Reworking a minibinder against 5-carboxymethyl-2-hydroxymuconate Delta-isomerase

The starting design is a 63-residue minibinder that lays two helices against its target, 5-carboxymethyl-2-hydroxymuconate Delta-isomerase. The structures and binding effects described here, however believable, are computed and not measured.

The target sequence: MPHLRIEYSPGLAARLDMDGLCRAAHRAMVETGVFPLAGIRVRAFCADHCIVADDHPDNDFAALILTVGAGRTTETLQQAGAHIWDAVRAYLAEPLASPHFALSLDIRESNPDLSWKDTPIHGRLSKKD

The starting binder: SDEDLREFLDVFGSLVDKFAAAVRAGDGKKAAWVAQNMQNNVENFIRQQEEEAARRLGLPPPD

The predicted pose of the binder on its target:
């Protein structure tokens, strides 16, 4: 862990490269230096059906949920979140300039007693030396 | 390794640019958190190098 899930409206993908949003977010997560590289996952999902706010036909959204392991202070997570938020807002500057967009980022901690991981990528990255 | 150093310098260089931009904008709060990100990356890189050296010698990872 950390895992970033991006949910978005179909209209947003028609305006922007959503792979580019994933890459910007991934880069920001690496830049924070508080996450193990092998644990980083960024993925985006288009909502097949969605109603945004007043259901105006021009409305779009992107909702980001970052799930992290336990053990970091709130201050550390706030700083990491702010860094990711700035990068995401920069990428989404065009839709944010419109009165028809909603953007959010929430950070959630997984319960370590209810979490299982087996990530062979960790081993591969430690052997790059 | 040279690849590990190149990757570190790419990320660190990006942070230097973001730090400079925050300072020019007068955004002290952002400049401070970018500086913390820079420190985190330096510490991670040093730890990675120490762990590699210990592994080459058959020693346990450093504390």
């Amino acid at each position: 862990m950390p895992h970033l899930r991006i949910e978005y409206s179909p209209g947003l993908a028609a305006r922007l490269d959503m792979d580019g949003l994933c890459r910007a977010a991934h880069r920001a997560m690496v830049e924070t230096g508080v996450f193990p590289l092998a644990g980083i996952r960024v993925r985006a999902f288009c909502a097949d059906h969605c109603i945004v706010a007043d259901d105006h036909p021009d409305n779009d959204f992107a909702a980001l949920i970052l799930t992290v392991g336990a053990g970091r202070t709130t201050e550390t997570l706030q700083q990491a979140g702010a860094h990711i938020w700035d990068a995401v807002r920069a990428y989404l500057a065009e839709p944010l300039a419109s009165p028809h967009f909603a953007l959010s980022l929430d950070i959630r901690e997984s319960n370590p007693d209810l979490s299982w991981k087996d990530t062979p990528i960790h081993g591969r990255l430690s052997k790059k030396d | 390794s040279d690849e590990d150093l190149r990757e570190f310098l790419d990320v660190f260089g990006s942070l230097v640019d973001k730090f400079a931009a925050a300072v020019r904008a007068g955004d002290g709060k952002k400049a401070a958190w970018v500086a913390q990100n820079m420190q985190n990356n330096v510490e991670n890189f040093i730890r990675q190098q120490e762990e590699e050296a210990a592994r080459r010698l058959g020693l346990p990872p450093p504390d």

The binder's first helix runs past the target's R27 and E31, while its acidic residues E3 and E7 pair with the target's K128. The second helix lies across the target's Q79, A82 and H83, and its asparagines hydrogen-bond to the target backbone from E31 to G33. Each step makes one or more replacements in the binder, always working from the best design so far.

The first step is W33→R, on the second helix. The tryptophan rests against the target's Q79, A82 and H83 and hydrogen-bonds to that histidine. The predicted effect on binding, judged against the starting design, is an improvement. Arginine gives up H83 but keeps the other contacts and forms a salt bridge with the target's D86, which probably accounts for the gain. R33 is carried forward.

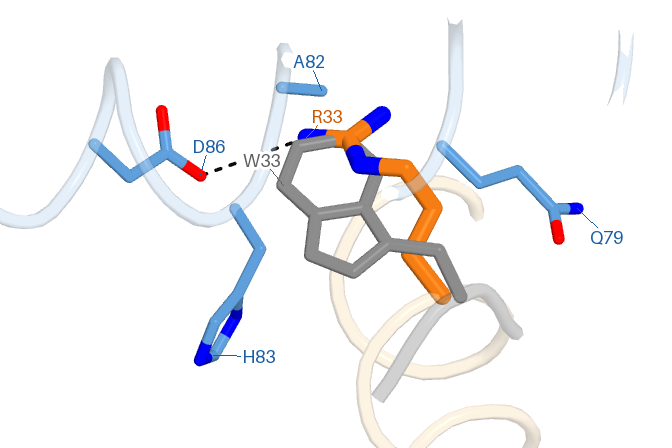
W33→R beside the target's Q79, A82, H83 and D86, with the old side chain gray, the new one orange and target residues blue. Only one of the repeated predictions is pictured each time, with dashes for its possible hydrogen bonds; a bond that most other predictions lack is treated as absent in the text.

Next comes S1→D + K30→L + E52→D. The serine touches the target's D129, the glutamate sits near that same acid, and the lysine grazes the target's D86. With these replacements, the modelled affinity falls. Positions 1 and 30 make only glancing contact, and position 52 has no lasting partner. Adding an acid at position 1 near D129 may hurt, though the effects cannot be separated.

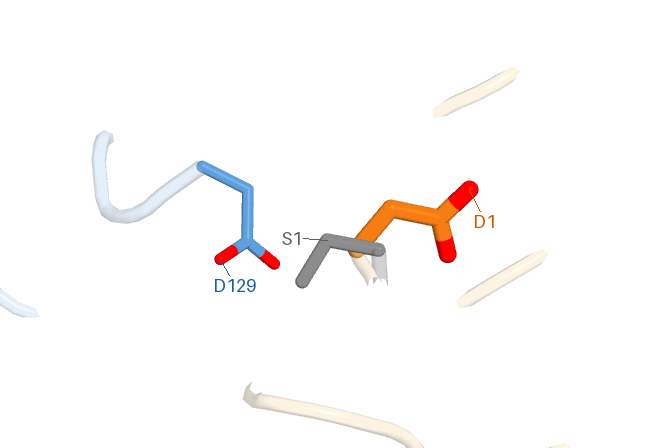
S1→D beside the target's D129.

D10→Q + R33→H changes two salt-bridging residues, paired with the target's R27 and D86 respectively. If the binder takes on both, its engagement will likely be severely impaired. The variant has no reliable placement on the target, so its contacts are unknown, but losing a charge pair on each helix is a plausible cause.

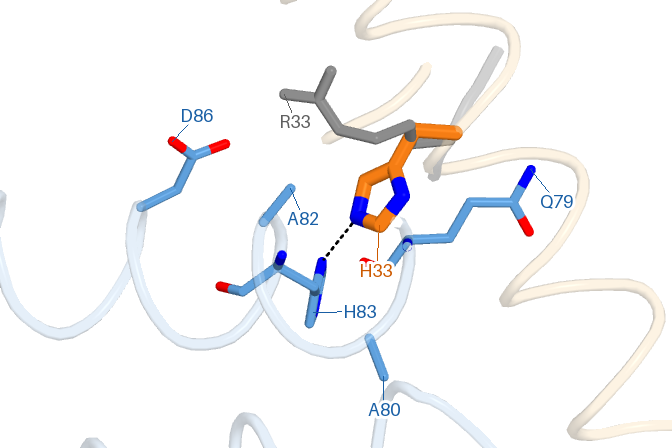
R33→H among the target's Q79, A80, A82, H83 and D86.

R33→M puts a flexible, uncharged chain in place of the arginine that spans the target's Q79, A82 and D86. Predicted affinity goes down. Methionine lies against the target's Q79, A82 and H83 but cannot form a salt bridge, suggesting that covering this surface is worth less than pairing with D86.

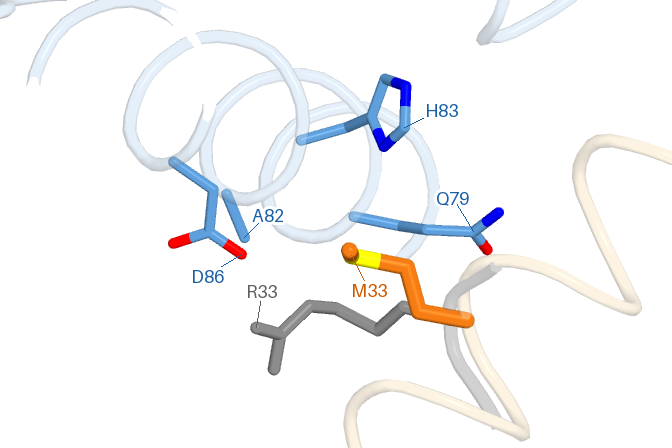
R33→M with the target's Q79, A82, H83 and D86.

R33→L swaps the same arginine, partner of the target's D86, for a branched hydrophobic residue. The computed effect on binding, compared with the best design so far, is a reduction. Leucine touches the same residues as methionine and probably suffers from the same missing charge.

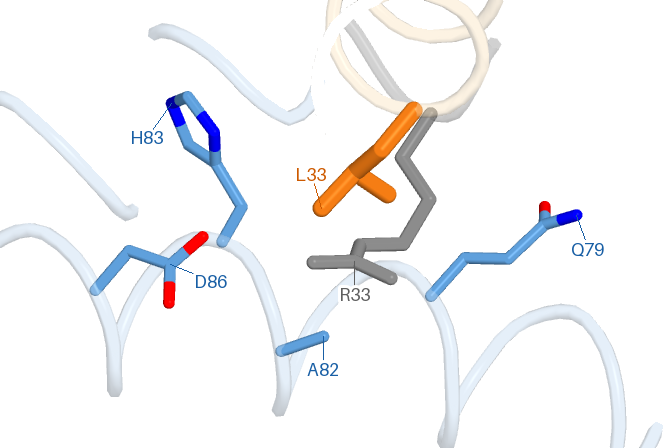
R33→L with the target's Q79, A82, H83 and D86.

In K18→E + Q36→M, the original lysine forms a salt bridge from the first helix to the target's E31, while the glutamine only brushes the target's Q79. With this pair, expected affinity falls sharply, and no dependable bound arrangement emerges. Turning attraction to E31 into repulsion is a likely reason, although the methionine may contribute.

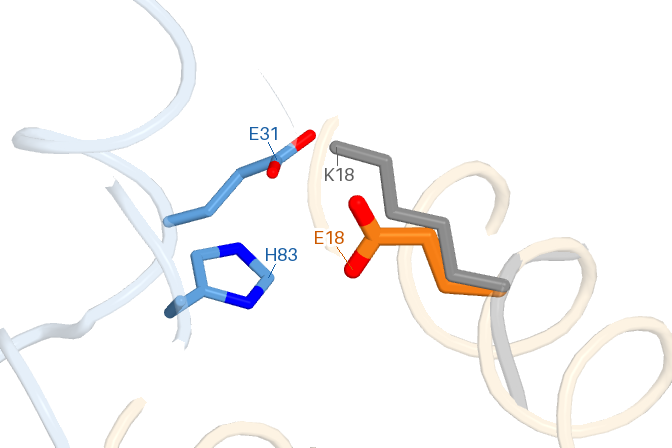
K18→E, overlaid on the earlier pose, near the target's E31 and H83.

R33→K keeps the positive charge at the position that contacts the target's Q79, A82 and D86. If the binder adopts it, engagement will likely be greatly impaired. There are no trustworthy contacts to explain so large a drop. Charge alone seems insufficient, and arginine's longer reach and flat, hydrogen-bonding guanidinium group may matter.

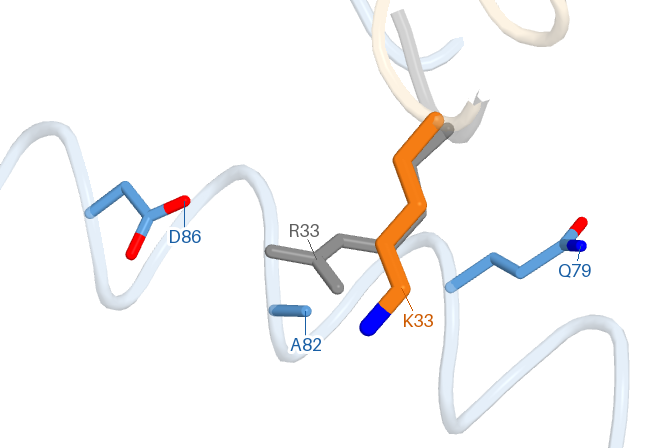
R33→K beside the target's Q79, A82 and D86.

D4→Y replaces an acid early in the first helix that skims the target's K128 and D129. Predicted affinity stays about the same. Tyrosine only brushes D129, so this position seems peripheral, and the binder keeps D4.

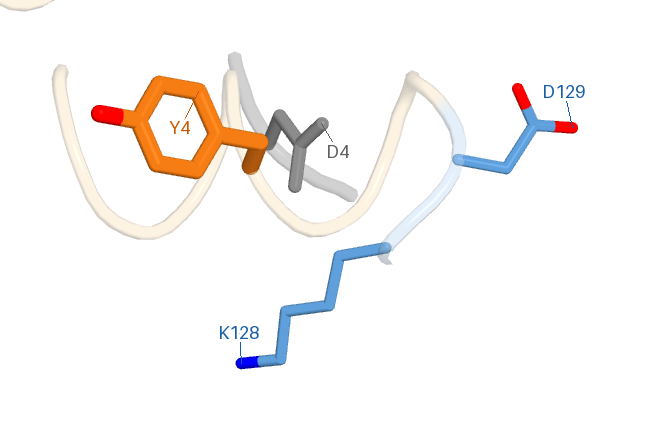
D4→Y near the target's K128 and D129.

In V34→T + E52→R + P60→S, the valine and proline have no persistent target contact, while the glutamate, on the second helix, sits near the like-charged target residue D129. The modelled effect on binding is an improvement. The new arginine forms a salt bridge with D129 and a hydrogen bond to the backbone of the target's L125. Exchanging repulsion for attraction is a reasonable explanation, but no variant isolates it. All three replacements are kept.

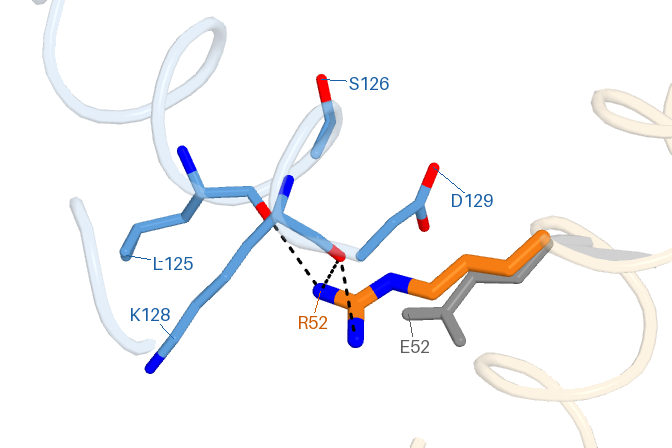
E52→R with the target's L125, S126, K128 and D129.

S1→R + L15→R + R52→Y alters a serine grazing the target's D129, a leucine resting on the target's E31, and the arginine just introduced. With these replacements, computed affinity falls steeply, and the binder's position becomes uncertain. Tyrosine cannot keep the salt bridge to D129, and arginine may crowd position 15, but the cause remains unresolved.

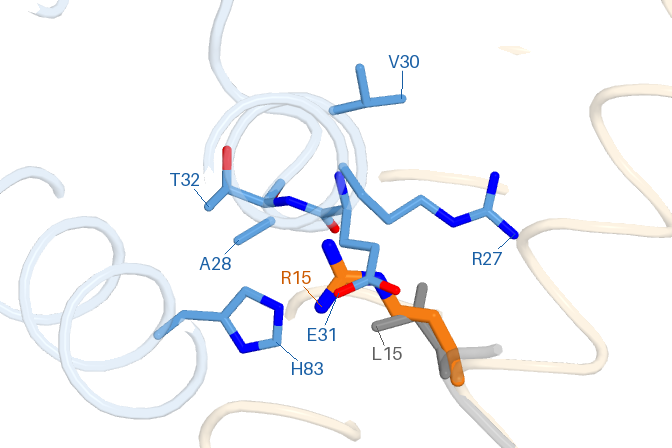
L15→R, overlaid on the earlier pose, among the target's R27, V30, E31, T32 and H83.

E7→R + V11→L + N40→A involves both helices. The glutamate pairs with the target's K128, the valine nestles against the target's V30 and E31, and the asparagine hydrogen-bonds to the target backbone at T32 and touches G33. If the binder takes on this set, engagement will likely be badly impaired. No credible complex results. Charge repulsion, extra bulk and a lost hydrogen bond could each play a part.

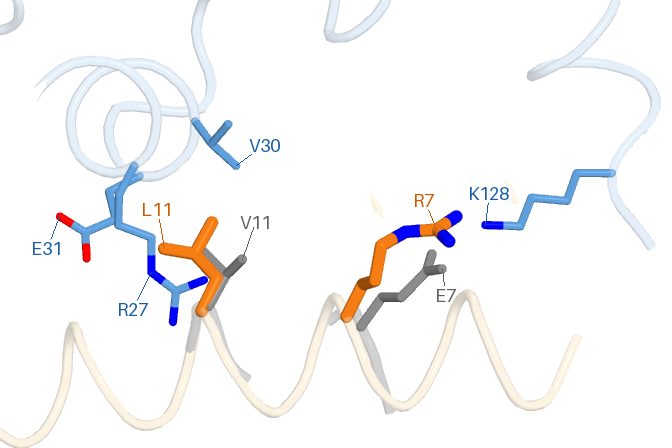
V11→L and E7→R, overlaid on the earlier pose, with the target's R27, V30, E31 and K128.

E7→D + L15→E shortens the acid paired with the target's K128 and puts a charge where leucine meets the target's E31. Predicted affinity goes far down, leaving no clear binding geometry. Aspartate may fall short of the lysine, and the new glutamate may be repelled by E31.

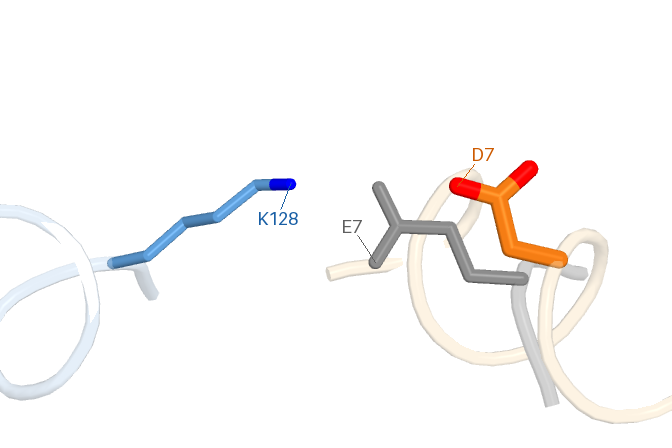
E7→D, overlaid on the earlier pose, beside the target's K128.

V11→E changes only the small hydrophobic residue lying against the target's V30 and E31. The expected effect on binding, relative to the best design so far, is a large reduction. The variant cannot be placed reliably. A carboxylate here would probably have to shed water right beside the target's own acid, which is costly.

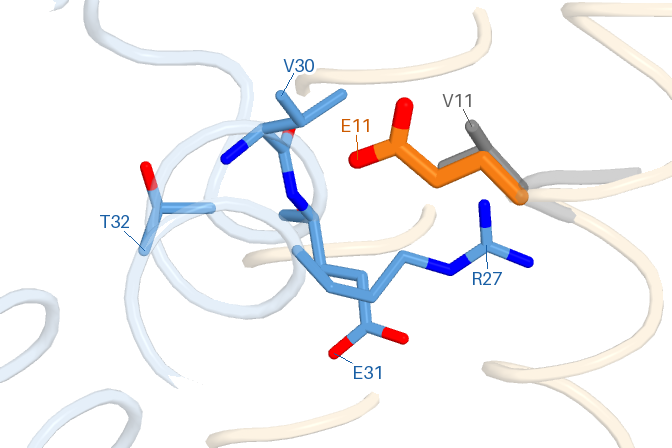
V11→E, overlaid on the earlier pose, with the target's R27, V30, E31 and T32.

N37→F replaces a second-helix asparagine that touches the target's E31 and T32 and hydrogen-bonds to its H83. With this replacement, modelled affinity rises. The ring settles against the target's T32, Q79 and H83, and its broad surface apparently outweighs the lost hydrogen bond. Elsewhere, the binder's S1 gains a hydrogen bond to the target backbone at D129, its K18 shifts its packing from the target's E31 to H83, and its V11 loses touch with the target's V30. F37 is carried forward.

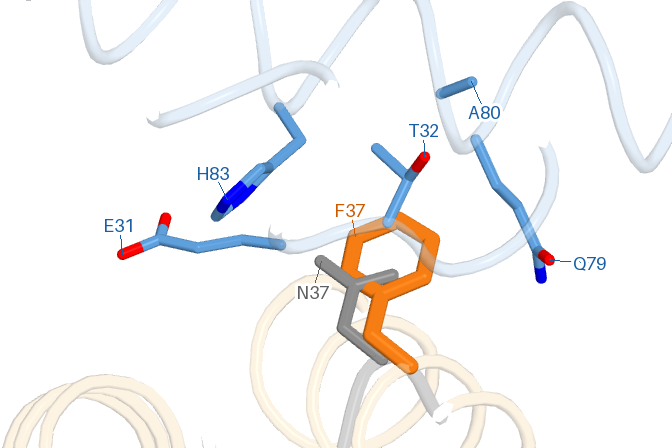
N37→F among the target's E31, T32, Q79, A80 and H83.

S14→A + L15→M changes two neighbours facing the target's E31: the serine hydrogen-bonds to it and the leucine leans on it. If the binder adopts both, engagement will likely be impaired. Methionine reaches the target's H83 as well as E31, while alanine only grazes the target's R27 and E31. The added contact may not repay the loss of the serine hydroxyl.

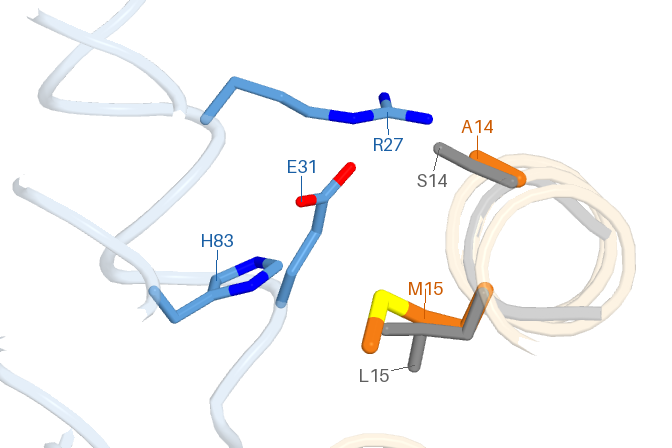
L15→M and S14→A with the target's R27, E31 and H83.

P62→S falls in the binder's tail, where the proline makes no sustained contact with the target. Predicted affinity is essentially unchanged, presumably because serine finds no partner either. The proline stays.

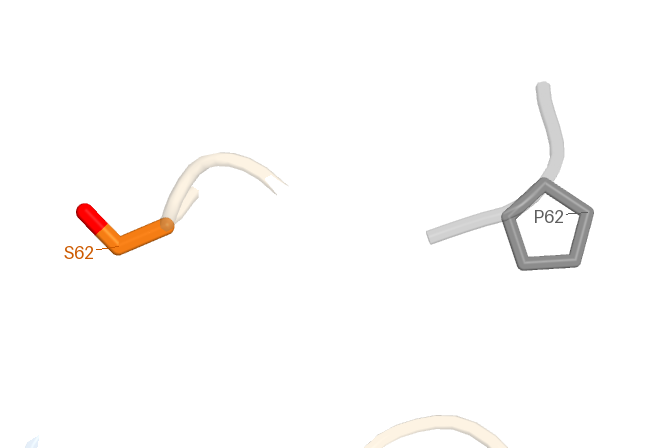
P62→S, with the old binder overlaid on the new pose and no target residue near enough to draw.

In K18→Y + V42→T, the lysine pairs with the target's E31 and rests on its H83, while the valine has no regular target contact. The computed effect on binding is an improvement. Tyrosine hydrogen-bonds to E31 and lies against both E31 and H83, and the threonine remains without a partner. The binder's S14 moves its hydrogen bond from the target's E31 to R27, its L15 loses contact with E31, and its K30 loses a salt bridge to the target's D86. A ring tipped with a hydroxyl seems to suit this spot, though the threonine could help indirectly. Both replacements are kept.

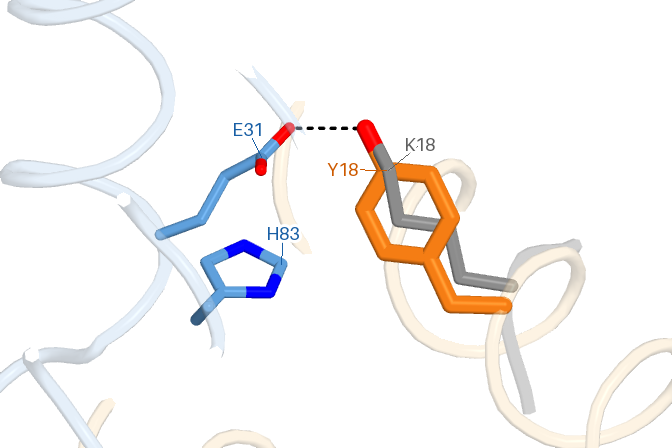
K18→Y beside the target's E31 and H83.

The best design overall carries K18→Y + W33→R + V34→T + N37→F + V42→T + E52→R + P60→S. It is predicted to bind far better than the starting design, and its interface is modelled with confidence.

Its sequence: SDEDLREFLDVFGSLVDYFAAAVRAGDGKKAARTAQFMQNNTENFIRQQEERAARRLGLSPPD

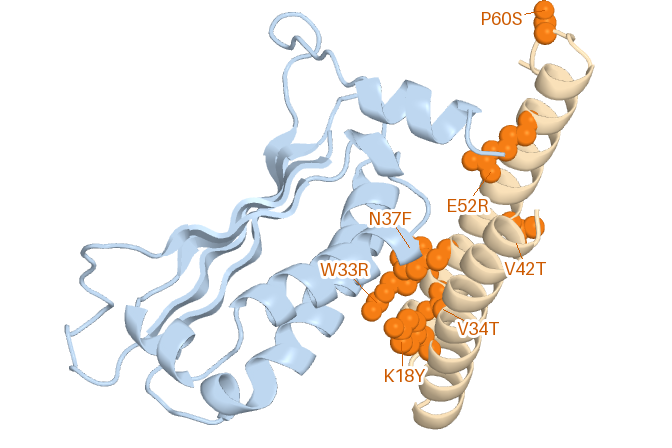
The whole final complex, with the target pale blue, the binder pale orange and side chains that differ from the start as orange spheres.

Against this target, the predictions favor a binder with aromatic residues beside the target's H83 and complementary charges around them. That means phenylalanine at binder position 37 and probably tyrosine at 18, where it can also hydrogen-bond to the target's E31. Position 33 wants arginine reaching the target's D86, in preference to tryptophan, methionine, leucine or even lysine.

The favored design also keeps acids at binder positions 3 and 7 for the target's K128, and an acid at 10 and serine at 14 for the target's R27. Its asparagines at 40, 41 and 44 hydrogen-bond to the target backbone. Its arginines at 52 and 55 hold the backbone near the target's C terminus, where the binder's R56 now supplies the salt bridge to the target's D129. Most of these roles rest on modelled contacts or combined replacements, so they are less certain.

The predictions argue for keeping a small hydrophobic residue at binder position 11 and against placing acids near the target's E31, most clearly at 11 and possibly at 15 and 18. They also discourage disturbing the salt bridges made by binder positions 7, 10 and 33, while the replacements tried at peripheral positions 4 and 62 make little difference.